# Reading the interface of a minibinder for the ribonuclease P protein

The target is the ribonuclease P protein component from Bacillales: MKKEHRLRKNEDFQTVFKHGKSVANRQFVVYTFDRNDQDPSRFGLSISKKIGNAVTRNRIKRLVKEVIRHQLDHLPLGQDVVIIARKPVATMDFHDVNKSIHHVFRVAGLMNRNVRQSRS

The starting design is an 87-residue minibinder: QLLEKGTEYAELLKKIKSGEISGVSYEDVKRQVEKELSHPPFYAILVEIEGDYYAFVDGKFYEIEAKSFMEAFKIMEEILDEVEANQ

In silico complex, binder last:
Amino acid sequence: MKKEHRLRKNEDFQTVFKHGKSVANRQFVVYTFDRNDQDPSRFGLSISKKIGNAVTRNRIKRLVKEVIRHQLDHLPLGQDVVIIARKPVATMDFHDVNKSIHHVFRVAGLMNRNVRQSRS
Amino acid sequence: QLLEKGTEYAELLKKIKSGEISGVSYEDVKRQVEKELSHPPFYAILVEIEGDYYAFVDGKFYEIEAKSFMEAFKIMEEILDEVEANQ
Repeated sequence: MKKEHRLRKNEDFQTVFKHGKSVANRQFVVYTFDRNDQDPSRFGLSISKKIGNAVTRNRIKRLVKEVIRHQLDHLPLGQDVVIIARKPVATMDFHDVNKSIHHVFRVAGLMNRNVRQSRS
Repeated sequence: QLLEKGTEYAELLKKIKSGEISGVSYEDVKRQVEKELSHPPFYAILVEIEGDYYAFVDGKFYEIEAKSFMEAFKIMEEILDEVEANQ
């Protein structure tokens, strides 16, 4: 995932947590914060040590990053998003992760018709 | 949009319970709202309205006593875990 789509600064994570909205499904918790600008949306991933060992957590990180990369064309601009994986993700493949992320993004109101980000 | 609807319905239920809106049954409106928001796949929403925290978990409405959004979220997560354990 390109740098412009990475949420990196601790203060930006805290802004999302403090002033954001939260939704969940069985697999993911998603916090969103609308920056109200036209810059690329940024994504932060959090995977609890409770979900599995380092190998499992790194596999989950790769899967989620790949899913987000494939969905960028369907996501709005100007959003800061923190994604937290829940325990069921430990045994999921790409297809299952993709369906679950799509669903929780829809619940959050992130899946907008005809909205595209530049440079997916 | 489920998050938008959930926010609007939580505001409505808050106003009915406080007496700001009268002439309707709180329990009747709550039941209708829960029916409308109860549909698969499973989801949950947490919203803050004027310092109060509300959740919809699998369509059911919860008033959450908390001092912060993060505290309210931990309580909603406990509700999520209980709902999943009973399925």

The site centres on a target strand running from K21 to N25, to which the binder's first strand makes backbone hydrogen bonds. On one side, the binder's first helix and a loop meet a target helix bearing H103, V107 and A108. On the other, the binder's third helix lies across target F17, V29 and Y31 and reaches two target loop arginines, R26 and R86.

All structures and binding effects here are computed, not measured. Each round is compared with the baseline, the best design up to that point.

## Round 1: F42→E

Predicted binding is impaired under F42→E. The binder's loop phenylalanine rests against target N25 and R26, whereas the glutamate variant cannot be placed with confidence. An acid near an arginine looks attractive, but the ring's broad surface probably matters more. F42 stays.

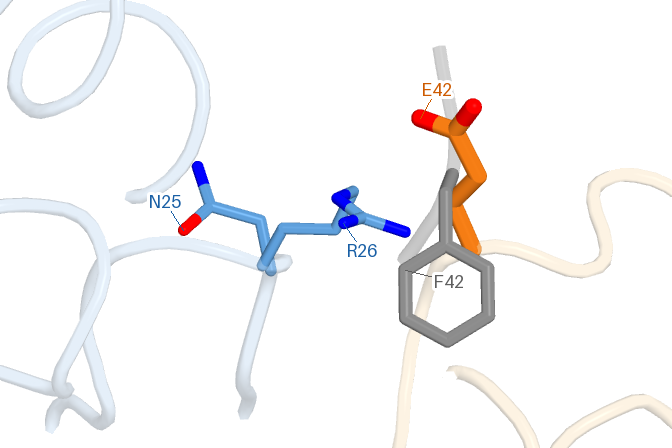
F42→E beside target N25 and R26, with the old side chain gray, the new one orange and target residues blue. Throughout, dashed lines are the polar contacts of just the one model drawn; the discussion ignores those that don't recur across predictions.

## Round 2: L80→M

The model estimates that L80→M boosts binding. In the binder's third helix, leucine only grazes target A24 and R86, while methionine settles against A24, perhaps because its flexible, unbranched chain reaches farther. Binder E84 also gains packing against target R26, though binder M70 and F73 lose their respective contacts with target F17 and Y31. M80 joins the baseline.

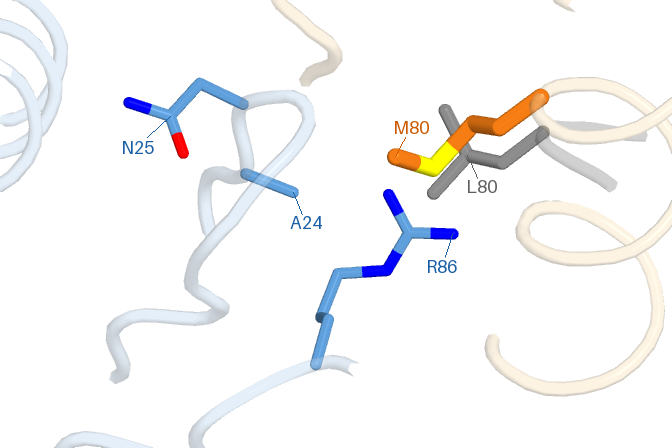
L80→M with target A24, N25 and R86.

## Round 3: E84→H

The E84→H variant's predicted interaction loses much of the baseline's strength. Near the end of the binder's third helix, E84 lies against target R26 and forms salt bridges with both target R26 and R86. Histidine, usually uncharged, is unlikely to replace those bridges, although there is no reliable bound structure to check. E84 stays.

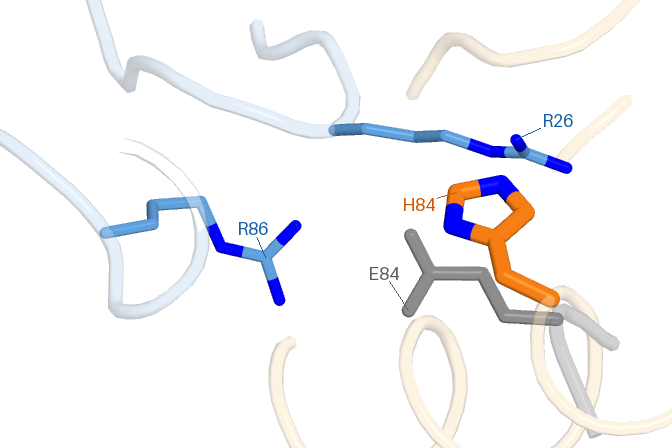
E84→H with target R26 and R86.

## Round 4: I45→N and E48→S

Against the baseline, the variant with I45→N and E48→S ranks far lower for predicted binding. Both sit in the binder's first strand: I45 brushes target S22, V23 and V107, while E48 touches target G20 and shares a backbone hydrogen bond with it. The variant's placement is uncertain. Asparagine favors strands less than isoleucine does and may unsettle the pairing, but either mutation could be responsible. Neither is kept.

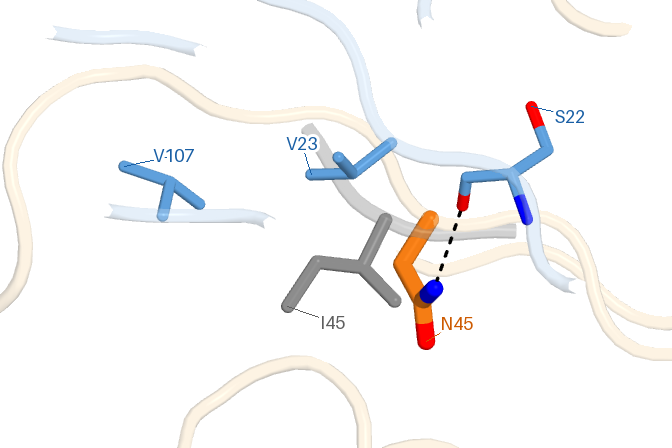
I45→N with target S22, V23 and V107.

## Round 5: E84→K

The binder bearing E84→K is expected to engage the target far less tightly than the baseline does. Lysine still leans on target R26, but the salt bridges to target R26 and R86 disappear. Placing a positive charge beside two arginines probably adds repulsion to that loss. The baseline is unchanged.

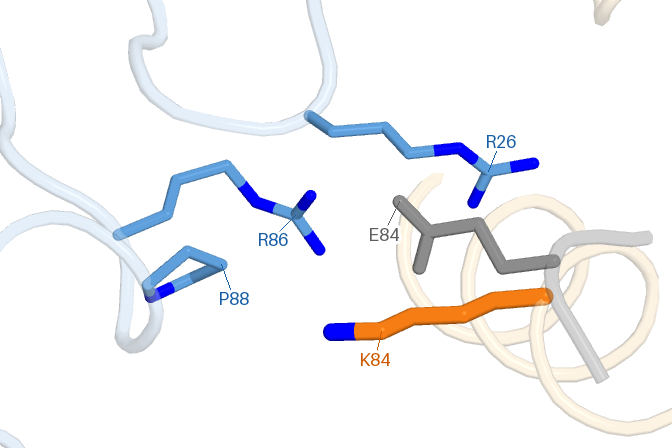
E84→K with target R26, R86 and P88.

## Round 6: M80→F

With M80→F, the modelled binder holds the target far less firmly. Where methionine rests on target A24, phenylalanine also reaches target N25, R26 and R86. Binder F73 regains target Y31, but binder F42 loses target N25. The rigid ring may crowd this corner, a reminder that touching more residues need not mean fitting better. M80 stays.

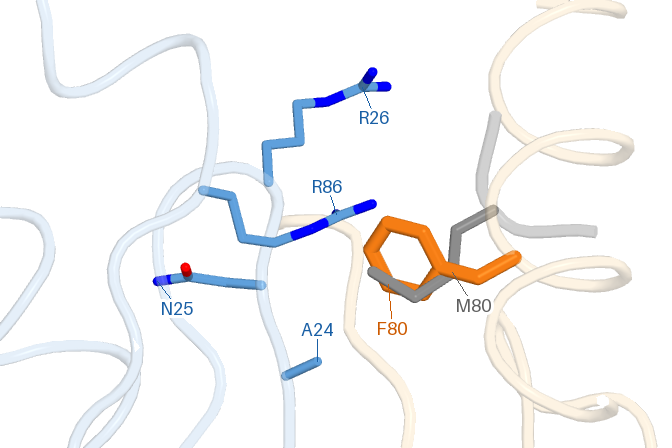
M80→F with target A24, N25, R26 and R86.

## Round 7: A44→L

Computed binding is impaired under A44→L. This binder strand position keeps its backbone hydrogen bond to target A24, and leucine adds packing there. However, binder M80 shifts from target A24 to R86, and binder E84 stops packing against target R26. Leucine may be competing with methionine for space, at a cost that restored contacts with target F17 and Y31 do not repay. A44 stays.

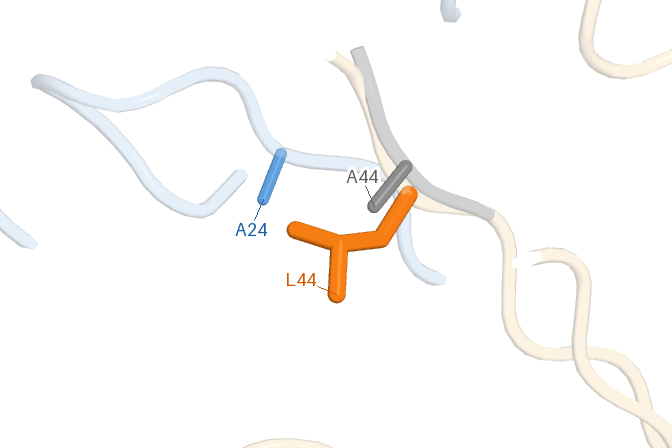
A44→L with target A24.

## Round 8: Y43→F and E84→I

The model estimates that Y43→F and E84→I together boost binding. Binder loop residue 43 sheds its hydroxyl and stays against target V107. Binder residue 84 gives up both salt bridges but still rests on target R26, plausibly along the arginine's nonpolar stem, and binder F73 regains target Y31.

The bridges therefore appear dispensable in this setting, though neither mutation can be credited alone. Both enter the baseline.

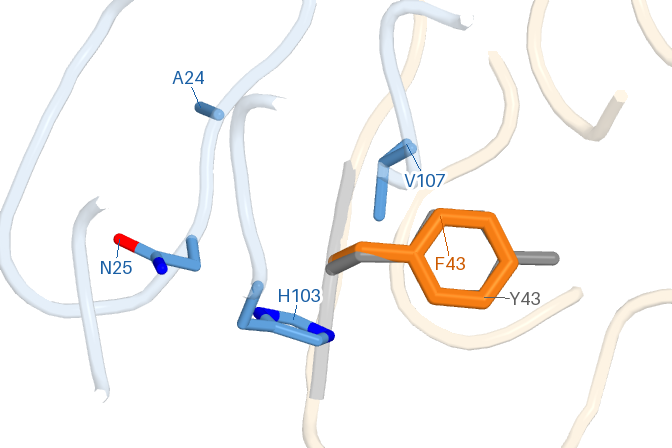
Y43→F with target A24, N25, H103 and V107.

## Round 9: M80→V

The M80→V variant's modelled interaction is much weaker than the baseline's. Valine loses methionine's contact with target A24 and only skims target R86, while binder E77 loses its salt bridge to that arginine. Valine is probably too short for the gap, and its branching next to the backbone suits helices poorly. M80 stays.

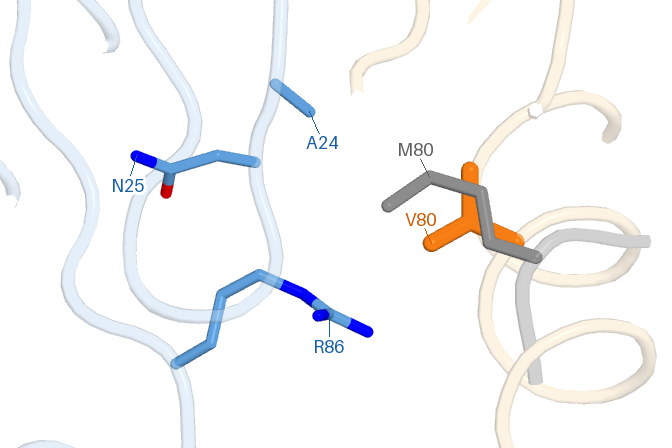
M80→V with target A24, N25 and R86.

## Round 10: F69→Y

The F69→Y variant ranks about level with the baseline for predicted binding. From the binder's third helix, F69 covers target G20, K21, S22 and Y31. Tyrosine keeps all but G20 and adds a hydrogen bond to the backbone of target S22. That bond may only repay the cost of taking the hydroxyl out of water. F69 stays.

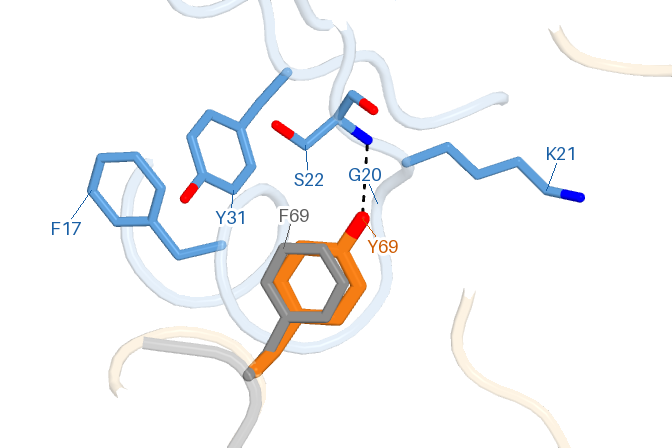
F69→Y with target F17, G20, K21, S22 and Y31.

## Round 11: L3→V

The binder bearing L3→V is predicted to engage the target less tightly than the baseline does. In the binder's first helix, L3 nestles among target K21, V23 and A108 and makes a backbone hydrogen bond with target V107. Valine hardly reaches target V23 and V107, and binder F69 loses target K21, although binder M80 gains target R86. Leucine's length seems necessary to span the target's strand and helix. L3 stays.

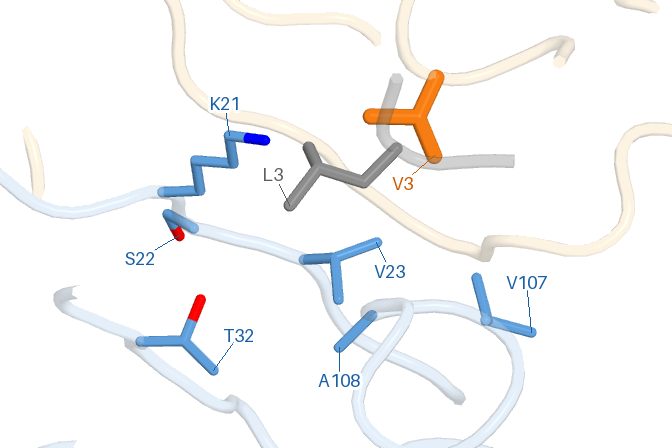
L3→V with target K21, V23, V107 and A108.

## Round 12: L2→I and F43→S

With L2→I and F43→S, the modelled binder holds the target about as firmly. Both positions, in the binder's first helix and its loop, touch target V107 before and after, and binder I45 gains packing against target V23. A ring at 43 appears optional here, although one mutation could be offsetting the other. Neither is kept.

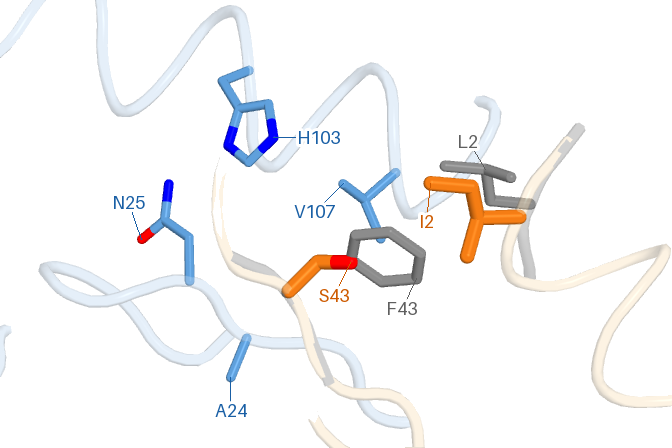
L2→I and F43→S with target A24, N25, H103 and V107.

## Round 13: I45→V and I84→L

Predicted binding is severely impaired under I45→V and I84→L. The shorter binder strand residue loses a faint contact with target V107, leucine at 84 still meets target R26, and binder M80 gains target R86. These small shifts do not explain so large a drop, and the two mutations cannot be separated. Both isoleucines stay.

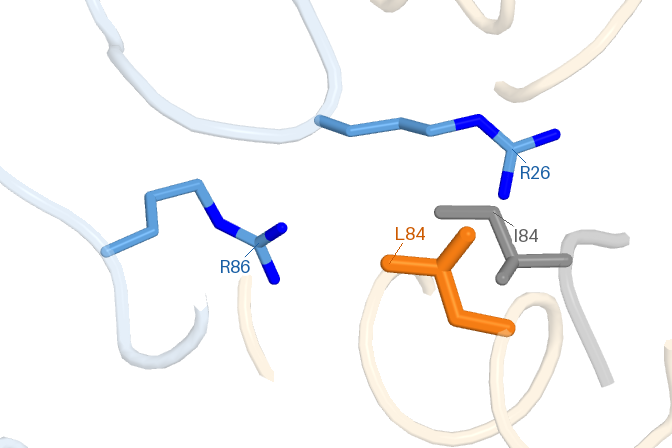
I84→L with target R26 and R86.

## Round 14: F73→N

The model estimates that F73→N greatly boosts binding. In the binder's third helix, phenylalanine lies on target V29 and Y31. Asparagine keeps the Y31 contact and hydrogen-bonds to target S22. Binder E77 takes over packing against target V29, while binder E48 and M80 gain packing against target G20 and R86, respectively.

A compact amide may suit this partly polar surface, giving the serine a partner while letting neighbouring side chains settle. N73 joins the baseline.

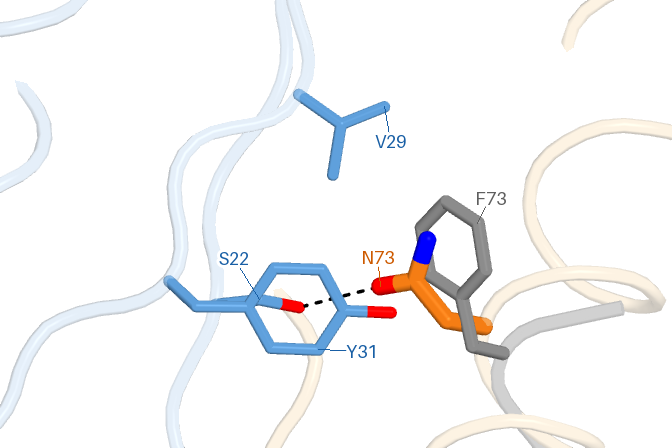
F73→N with target S22, V29 and Y31.

## Round 15: F69→Q

The F69→Q variant's computed interaction keeps roughly the baseline's strength. Of the ring's packing partners, glutamine retains only target Y31, but it hydrogen-bonds to the backbone of target F17 and G20. Binder L46 gains packing against target S22 as binder E48 lets go of target G20. The gains and losses plausibly cancel. F69 stays.

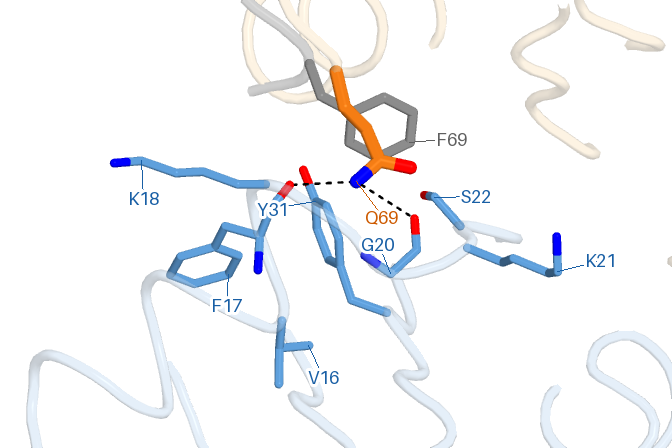
F69→Q with target F17, G20, K21, S22 and Y31.

## Round 16: D52→E

Against the baseline, the D52→E variant ranks about equally for predicted binding. This position in the binder's second strand makes no lasting target contact with either acid, so lengthening it while keeping the charge presumably changes little. D52 stays.

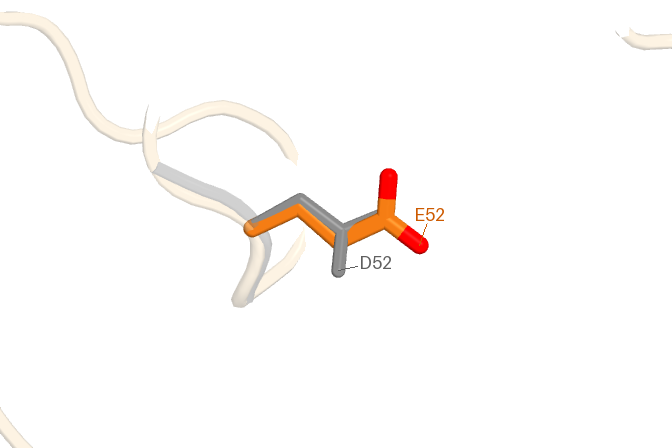
D52→E, with no target residue near enough to draw.

## Round 17: F43→L

The binder bearing F43→L is expected to engage the target far less tightly than the baseline does. Leucine keeps the loop's contact with target V107 and adds target V23. Yet binder L3 loses its backbone hydrogen bond to target V107, and binder E48 loses its bond and packing with target G20.

Since serine is tolerated here alongside L2→I, ring loss alone is an incomplete explanation. Leucine's branched shape may nudge the binder out of alignment. F43 stays.

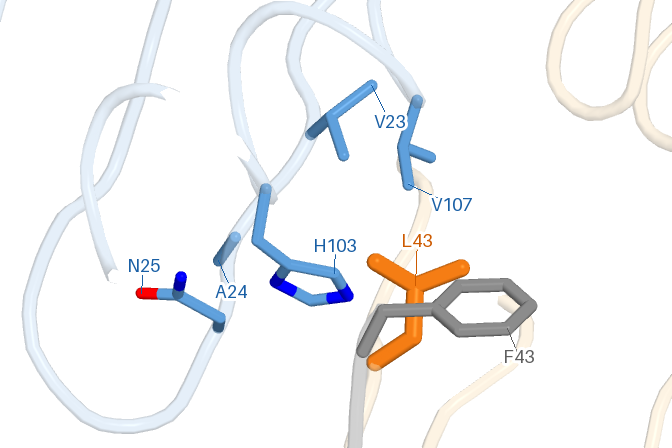
F43→L with target V23, A24, N25, H103 and V107.

## Round 18: F69→T

With F69→T, the modelled binder holds the target about as firmly. Threonine keeps target Y31 but gives up target G20, K21 and S22. As with glutamine, binder L46 gains packing against target S22 while binder E48 releases target G20. The ring's wider coverage seems dispensable. The baseline keeps F69.

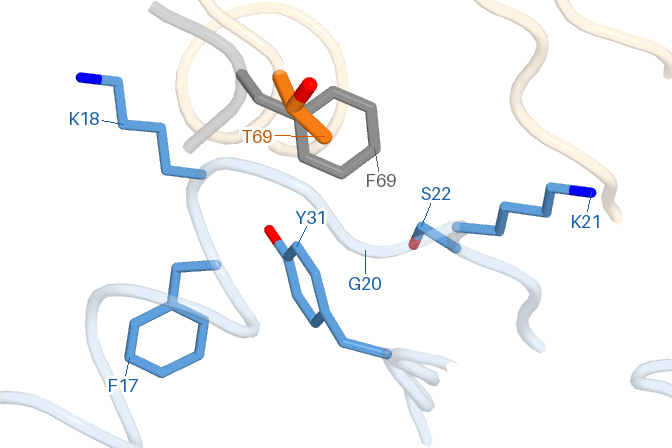
F69→T with target F17, G20, K21, S22 and Y31.

## What this target wants from a binder

The best design carries Y43→F, F73→N, L80→M and E84→I. It ranks far above the start for predicted binding, and its interface is modelled with confidence.

Its sequence is: QLLEKGTEYAELLKKIKSGEISGVSYEDVKRQVEKELSHPPFFAILVEIEGDYYAFVDGKFYEIEAKSFMEANKIMEEIMDEVIANQ

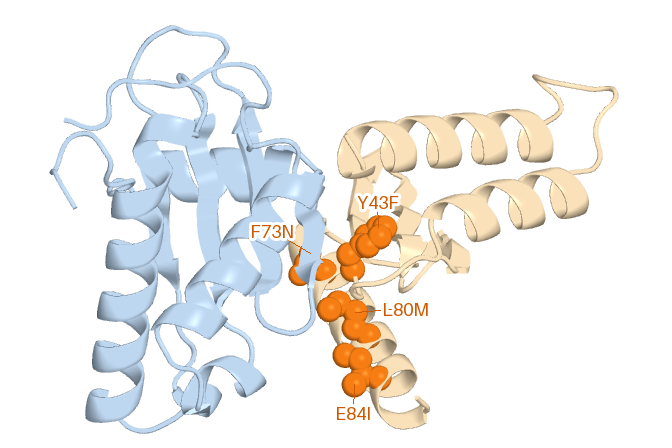
The final complex, with the target pale blue, the binder pale orange and side chains that differ from the start as orange spheres.

The predictions favor a binder that pairs backbones with the target, joining binder A44, L46 and E48 to target A24, S22 and G20. Around that strand they favor nonpolar side chains: leucine at binder position 3 reaching target V23 and A108, phenylalanine at 42 against target N25 and R26, and phenylalanine at 43 against target V107, though serine passes there in a double mutant.

Along the binder's third helix, the clearest predicted preferences are a small hydrogen-bonding asparagine at 73, facing target S22, and a flexible methionine at 80, facing target A24. Binder E77 and D81 supply acidic partners for target R86, while isoleucine at 84, favored together with F43, rests on target R26. Binder position 69 is permissive, accepting aromatic and polar residues that all touch target Y31.

In the binder, the predictions disfavor extra bulk at 44, a ring at 80, valine at 3 or 80, glutamate at 42, leucine at 43, and lysine or histidine at 84. They also suggest leaving I45 alone, although that evidence comes only from paired mutations. Throughout, a side chain's fit with its neighbours appears to matter more than how many target residues it touches.